# Nanobody variants against the recombination protein RecR

RecR is a bacterial protein involved in DNA repair by homologous recombination. The site considered here combines helices, strands and loops, and the binder is a 118-residue nanobody.

Target sequence: MRGYPLKIKRVIENLQKLPGIGVKTAERLAMSLLRRSKKDSIELAESIKDMVMNVKYCSKCRNFSESDVCDICSSPSREKNIICVVEQPEDFFAIERAGEYRGIYFILHGSISPIEGIGAEELGIDYLVKRVKNEGIREVIIATDPDVSGEATAIYIARLLQDTDAVVSRIALGIPAGGHIGYADEITMIKALEGRRRIILE

Starting nanobody: QGQLVESGGGLVQPGGSLRLSCADAGDTFSISVMAWYRQAPGKERELVARIDFAGNIYYADFVKGRFTISRDNAKSTLYLQMNSLKPEDTAMYYCARLPWGRHPKKYWGQGTRVTVSA

Residues are numbered sequentially along each chain, rather than by an antibody scheme. The site is rich in acidic residues, including RecR Asp91, Glu116, Glu121, Glu122 and Asp126, and it also presents Tyr57, Arg62, Gln88, His109, Ile118 and Tyr127. The nanobody meets it with framework residues as well as its binding loops, the CDRs.

Every structure and change in binding described here is a prediction, not a measurement. Each design is compared with its parent sequence, the best one up to that point.

Design 1. The N56D variant is predicted to bind RecR far less tightly than the starting nanobody. In CDR2, Asn56 rests against target Tyr127, whereas the aspartate version has no reliable modelled pose. The mutation keeps the side chain's shape and adds a negative charge, but that one contact does not explain so large a loss. Asn56 stays.

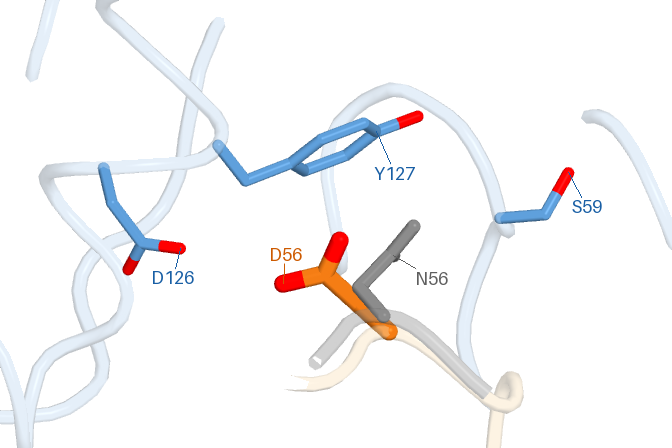
N56D beside target Ser59, Asp126 and Tyr127, with the old side chain in gray, the new one in orange and target residues in blue. Each close-up shows one of several predicted models, with close polar atoms joined by dashes; a bond that most other predictions lack is treated as absent in the text.

Design 2. After R102E, the binder is expected to show a large loss in affinity relative to the parent sequence. Arg102, in CDR3, has no consistent target contact in the parent, yet the variant cannot be placed on RecR with confidence. The position lies near target Glu87, Asp91 and Asp145, so reversing its charge may turn attraction into repulsion. The mutation is dropped.

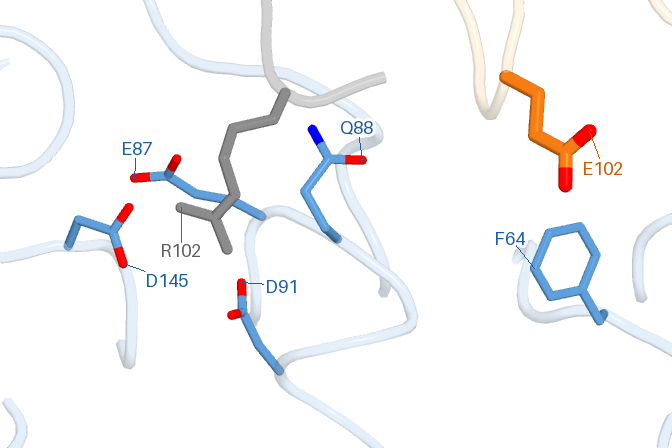
R102E, overlaid on the parent's pose, with target Glu87, Gln88, Asp91 and Asp145.

Design 3. For the G101A variant, computed affinity declines sharply. Gly101 of CDR3 only grazes target His109, and with alanine there is no dependable picture of the complex. Glycine fits tight spaces and allows backbone angles that other residues resist, so even an added methyl group could crowd or reshape the loop. Gly101 is kept.

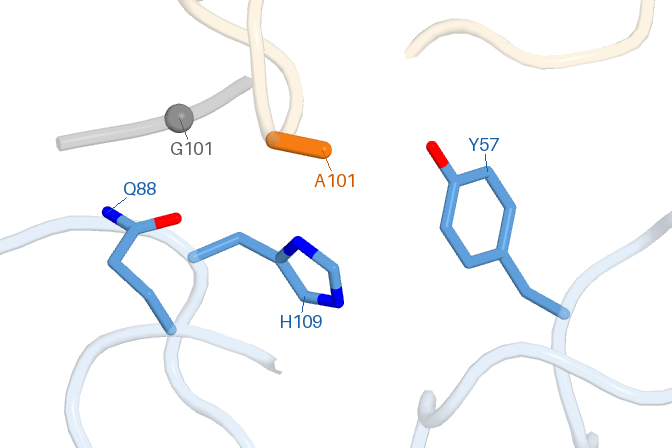
G101A, overlaid on the parent's pose, with target Tyr57, Gln88 and His109.

Design 4. The Y58H variant is predicted to bind much more weakly than the parent sequence. The binder's Tyr58, in CDR2, lies against target Glu121 and Asp126, while the histidine variant's placement is uncertain. The smaller, more polar ring may cover these side chains less well. Tyrosine remains.

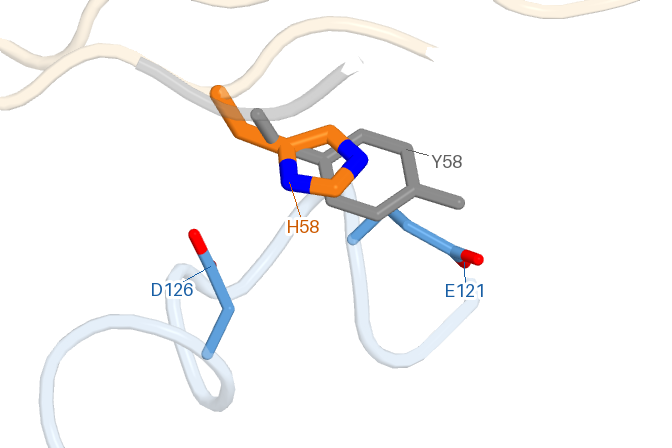
Y58H with target Glu121 and Asp126.

Design 5. After W100N, the binder shows a steep loss in modelled affinity. Trp100 of CDR3 sits against target Tyr57, Arg62 and His109, and no convincing pose emerges without it. A broad indole ring suits aromatic neighbours and the flat end of an arginine, and asparagine is probably too small to span them. The parent sequence is unchanged.

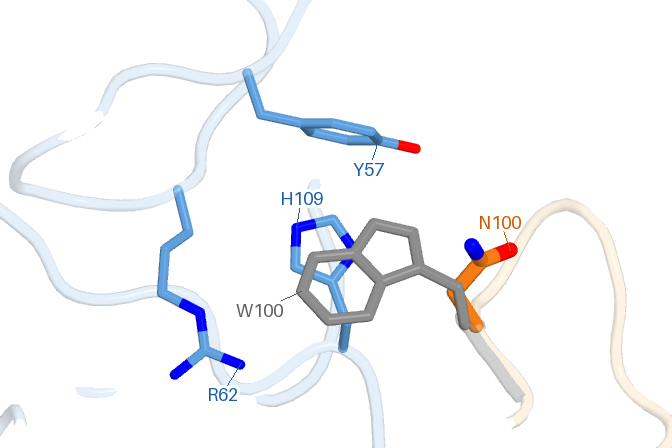
W100N, overlaid on the parent's pose, with target Tyr57, Arg62 and His109.

Design 6. For the N56F/R102Y variant, predicted affinity falls far below that of the parent sequence. A bulky ring replaces the binder's small amide beside target Tyr127, and CDR3 gives up a positive charge at a position with no stable partner. The resulting complex is too uncertain to read, and the loss cannot be assigned to either mutation. Neither is carried forward.

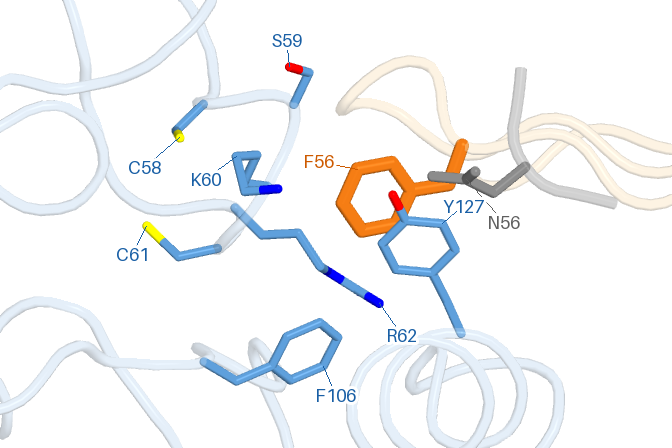
N56F with target residues including Ser59, Arg62, Phe106 and Tyr127.

Design 7. The R102L variant is expected to bind far less tightly than the parent sequence. The binder's Arg102 has no firm contact to lose, and leucine gives no trustworthy pose, so contacts offer little explanation. Because leucine is uncharged, the repulsion proposed for glutamate cannot be the whole story at this position. Arginine stays.

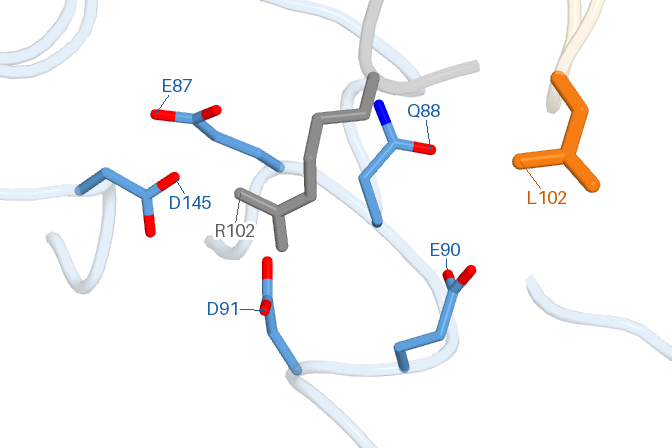
R102L, overlaid on the parent's pose, with target Glu87, Gln88, Glu90, Asp91 and Asp145.

Design 8. After R102S, the binder shows a large predicted loss in affinity. Again the complex is poorly defined. Acidic, hydrophobic and small polar replacements have now fared alike, which suggests that what matters is arginine itself, perhaps for its long reach and positive charge near an acidic patch of RecR. The binder keeps Arg102.

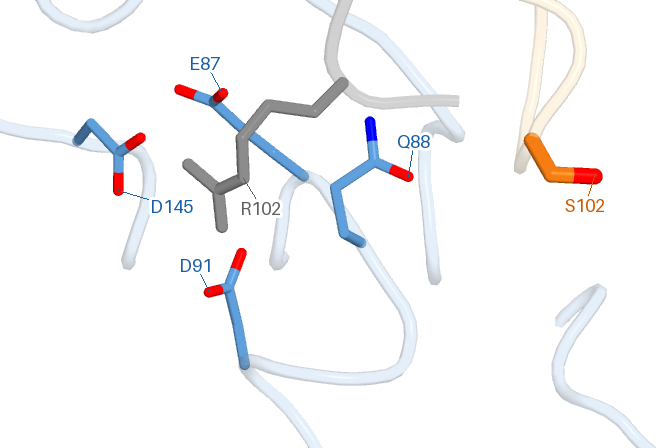
R102S, overlaid on the parent's pose, with target Glu87, Gln88, Asp91 and Asp145.

Design 9. For the L98I variant, computed affinity improves. At this CDR3 position, leucine and isoleucine both lean on target Glu122, so the contacts do not account for the gain. Isoleucine branches closer to the backbone and may steady the loop or fit more snugly. L98I joins the parent sequence.

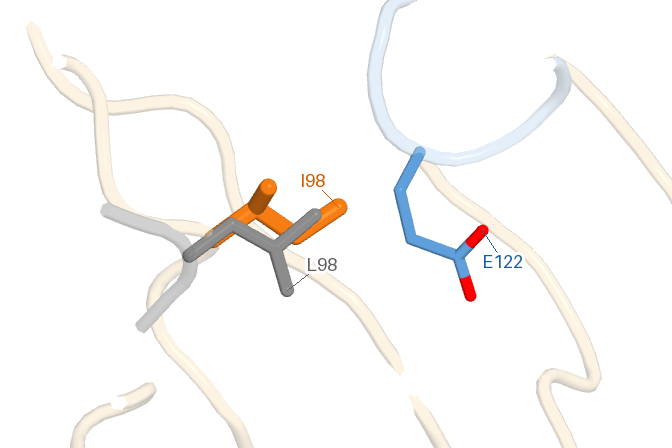
L98I with target Glu122.

Design 10. The I31R variant is predicted to bind more tightly than the new parent sequence. In CDR1, Ile31 only brushes target Tyr57, whereas Arg31 settles against it. Elsewhere, framework Tyr37 gains packing against target Glu122, and binder Gly101 loses a backbone hydrogen bond to target Gln88. Arginine's length and its ability to lie against aromatic rings may explain the benefit. I31R is carried forward with L98I.

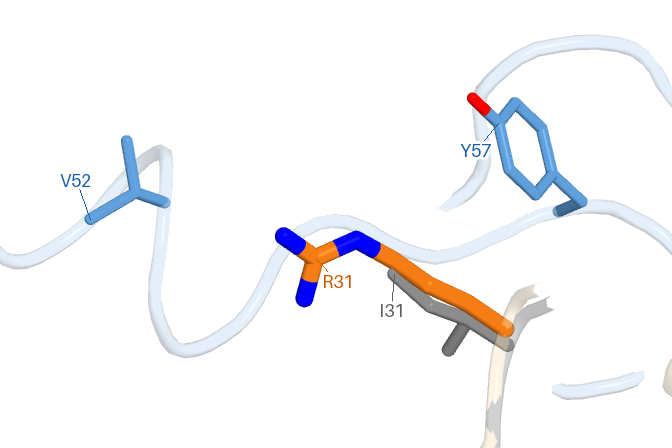
I31R with target Val52 and Tyr57.

Design 11. After R31S/Y58F, the binder is expected to lose affinity relative to the parent sequence. Its Ser31 hardly reaches target Tyr57, while its Phe58 still covers target Glu121 and Asp126 without the tyrosine hydroxyl. Binder Asp52 gains a salt bridge to target Arg62, and binder Phe53 and Trp100 pick up target His109 and Phe64, respectively. Against this, binder Tyr37 and Arg50 lose their packing with target Glu122, and Phe53 leaves target Cys58. The shorter side chain at position 31 is a plausible cause, but neither mutation is tested alone. Both are dropped.

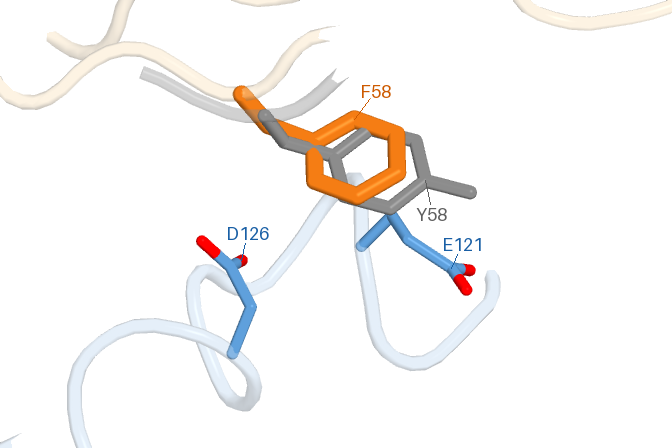
Y58F with target Glu121 and Asp126.

Design 12. For the F53P/P104A variant, modelled affinity rises. In CDR2, the parent's Phe53 touches target Tyr57, Cys58, Ser59 and Arg62, of which Pro53 keeps only Tyr57. In CDR3, Pro104 skims target Glu116, and Ala104 lightly touches both that residue and target Ile118. Binder Asp52 now forms a salt bridge with target Arg62, binder Ala54 shifts from target Ser59 to Arg62, and binder Ile98 reaches target Ile118. Packing is lost between binder Tyr37 and target Glu122, and between binder Lys106 and target Ile118. Adding a proline to one loop and removing one from another may let the loops seat differently, though their contributions cannot be separated. Both mutations enter the parent sequence.

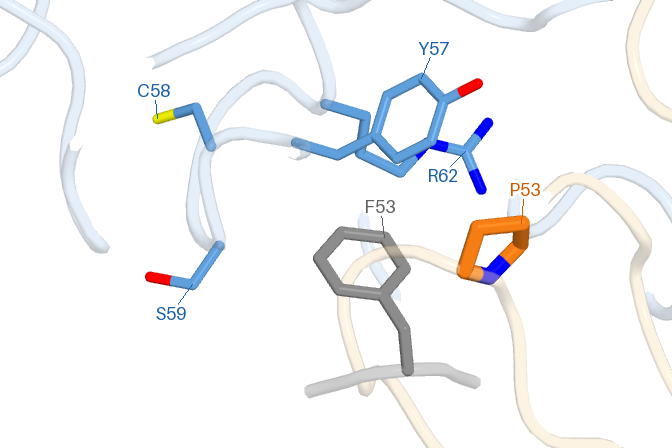
F53P with target Tyr57, Cys58, Ser59 and Arg62.

Design 13. The R50N variant is predicted to bind about as tightly as the parent sequence. Arg50 of CDR2 hydrogen-bonds to the backbone of target Glu121, lies against target Glu122 and forms a salt bridge with target Asp126. Asn50 retains only the hydrogen bond. The salt bridge therefore seems to add little, perhaps because pairing charges means stripping water from them. With no gain, Arg50 stays.

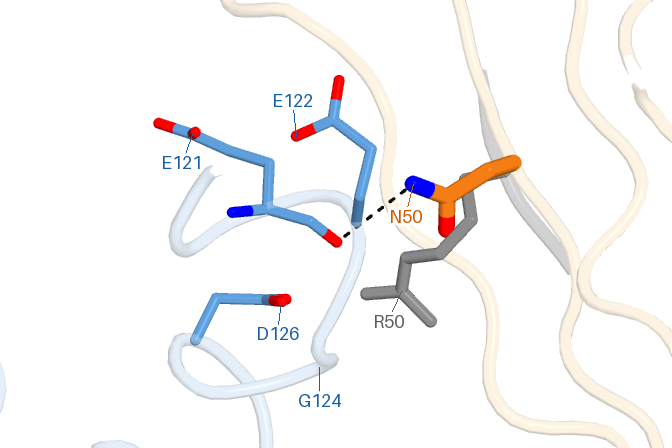
R50N with target Glu121, Glu122, Gly124 and Asp126.

Design 14. After N56D is made in the current parent sequence, computed affinity is about level. Like asparagine, the binder's Asp56 rests on target Tyr127, but it brings a negative charge close to target Asp126. Binder Leu47 and Arg50 also lose packing against target Glu121 and Glu122, respectively. The contrast with design 1 suggests that the intervening mutations make the interface more tolerant here. N56D is not adopted.

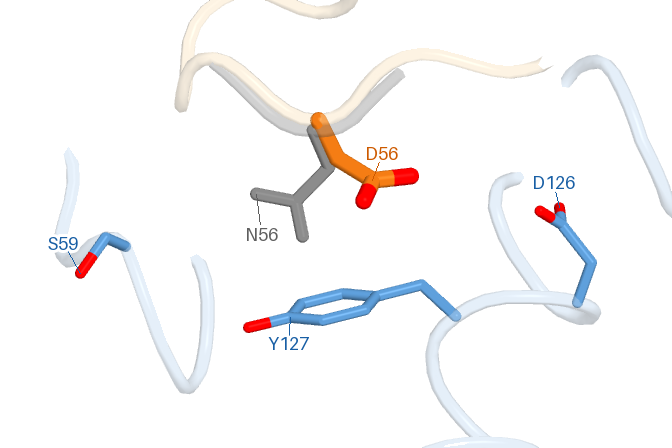
N56D with target Ser59, Asp126 and Tyr127.

Design 15. For the D52W/K105N variant, predicted affinity drops steeply. In the parent, Asp52 of CDR2 pairs with target Arg62, and Lys105 of CDR3 lies against target Glu116. The variant has no credible pose. It removes two charges that complement the target and adds a large ring, and any of these changes could be responsible. Both mutations are discarded.

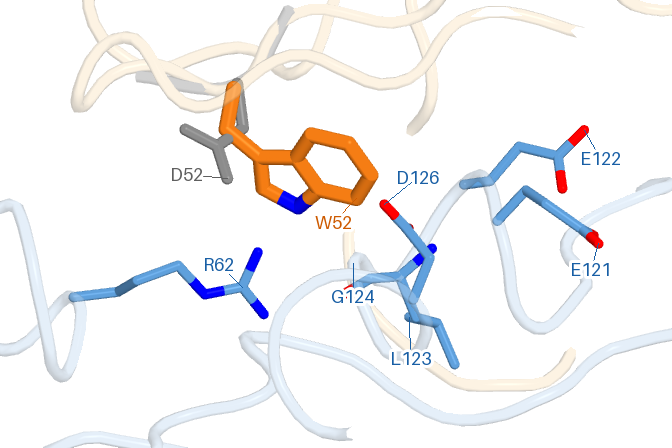
D52W, overlaid on the parent's pose, with target Arg62, Glu121, Glu122 and Asp126.

Design 16. The N56L variant is expected to bind about as well as the parent sequence. The binder's Leu56 keeps the contact with target Tyr127 and adds one with target Arg62, while binder Lys106 gains a backbone hydrogen bond to target Glu116. The extra contacts bring no clear advantage, so Asn56 remains.

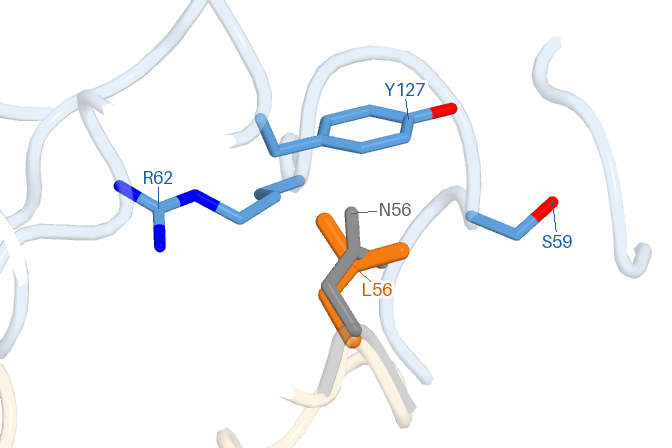
N56L with target Ser59, Arg62 and Tyr127.

The best sequence overall is design 12, which carries I31R/F53P/L98I/P104A. It is predicted to bind far better than the starting nanobody, and its interface is modelled with confidence.

Final nanobody: QGQLVESGGGLVQPGGSLRLSCADAGDTFSRSVMAWYRQAPGKERELVARIDPAGNIYYADFVKGRFTISRDNAKSTLYLQMNSLKPEDTAMYYCARIPWGRHAKKYWGQGTRVTVSA

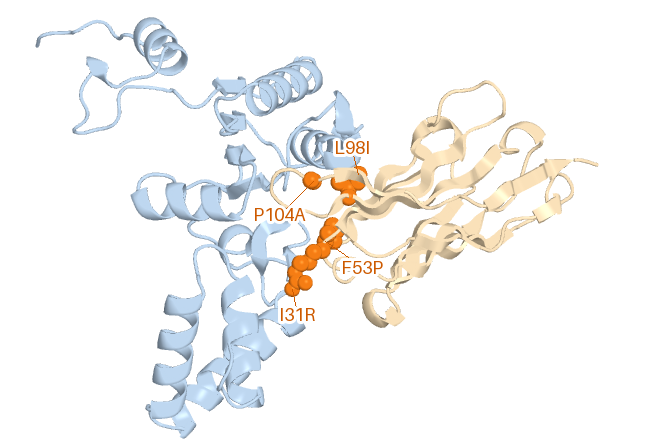
The whole final complex, with RecR in pale blue, the nanobody in pale orange and the I31R/F53P/L98I/P104A side chains as orange spheres.

Against this site, the predictions favor a positively charged CDR3. In the final model, binder Arg102 forms a salt bridge with target Asp91 and rests on target Gln88. Binder Lys105 lies against target Glu116, and binder Lys106 pairs with target Glu122 while hydrogen-bonding to the backbone of target Gly117. The same loop does best with a large aromatic, Trp100, against target Tyr57, Arg62 and His109, and with Gly101, whose backbone hydrogen-bonds to target Gln88 and His109. Isoleucine is preferred to leucine at binder position 98, beside target Ile118 and Glu122.

Elsewhere in the binder, the predictions favor Tyr58 over histidine against target Glu121 and Asp126. They also favor Arg31 over isoleucine, although its contact with target Tyr57 is not a steady feature of the final model. Binder Pro53 and Ala104 are supported only as a pair, as is keeping Lys105 together with Asp52, the partner of target Arg62. Framework Tyr37 and Leu47 contact target Glu122 and Glu121 but are never varied. In the final sequence, binder position 50 accepts asparagine and position 56 accepts aspartate or leucine, with no predicted gain. The changes the predictions argue against most clearly are replacing the binder's Arg102, shrinking Trp100, adding a side chain at Gly101 and putting histidine at position 58.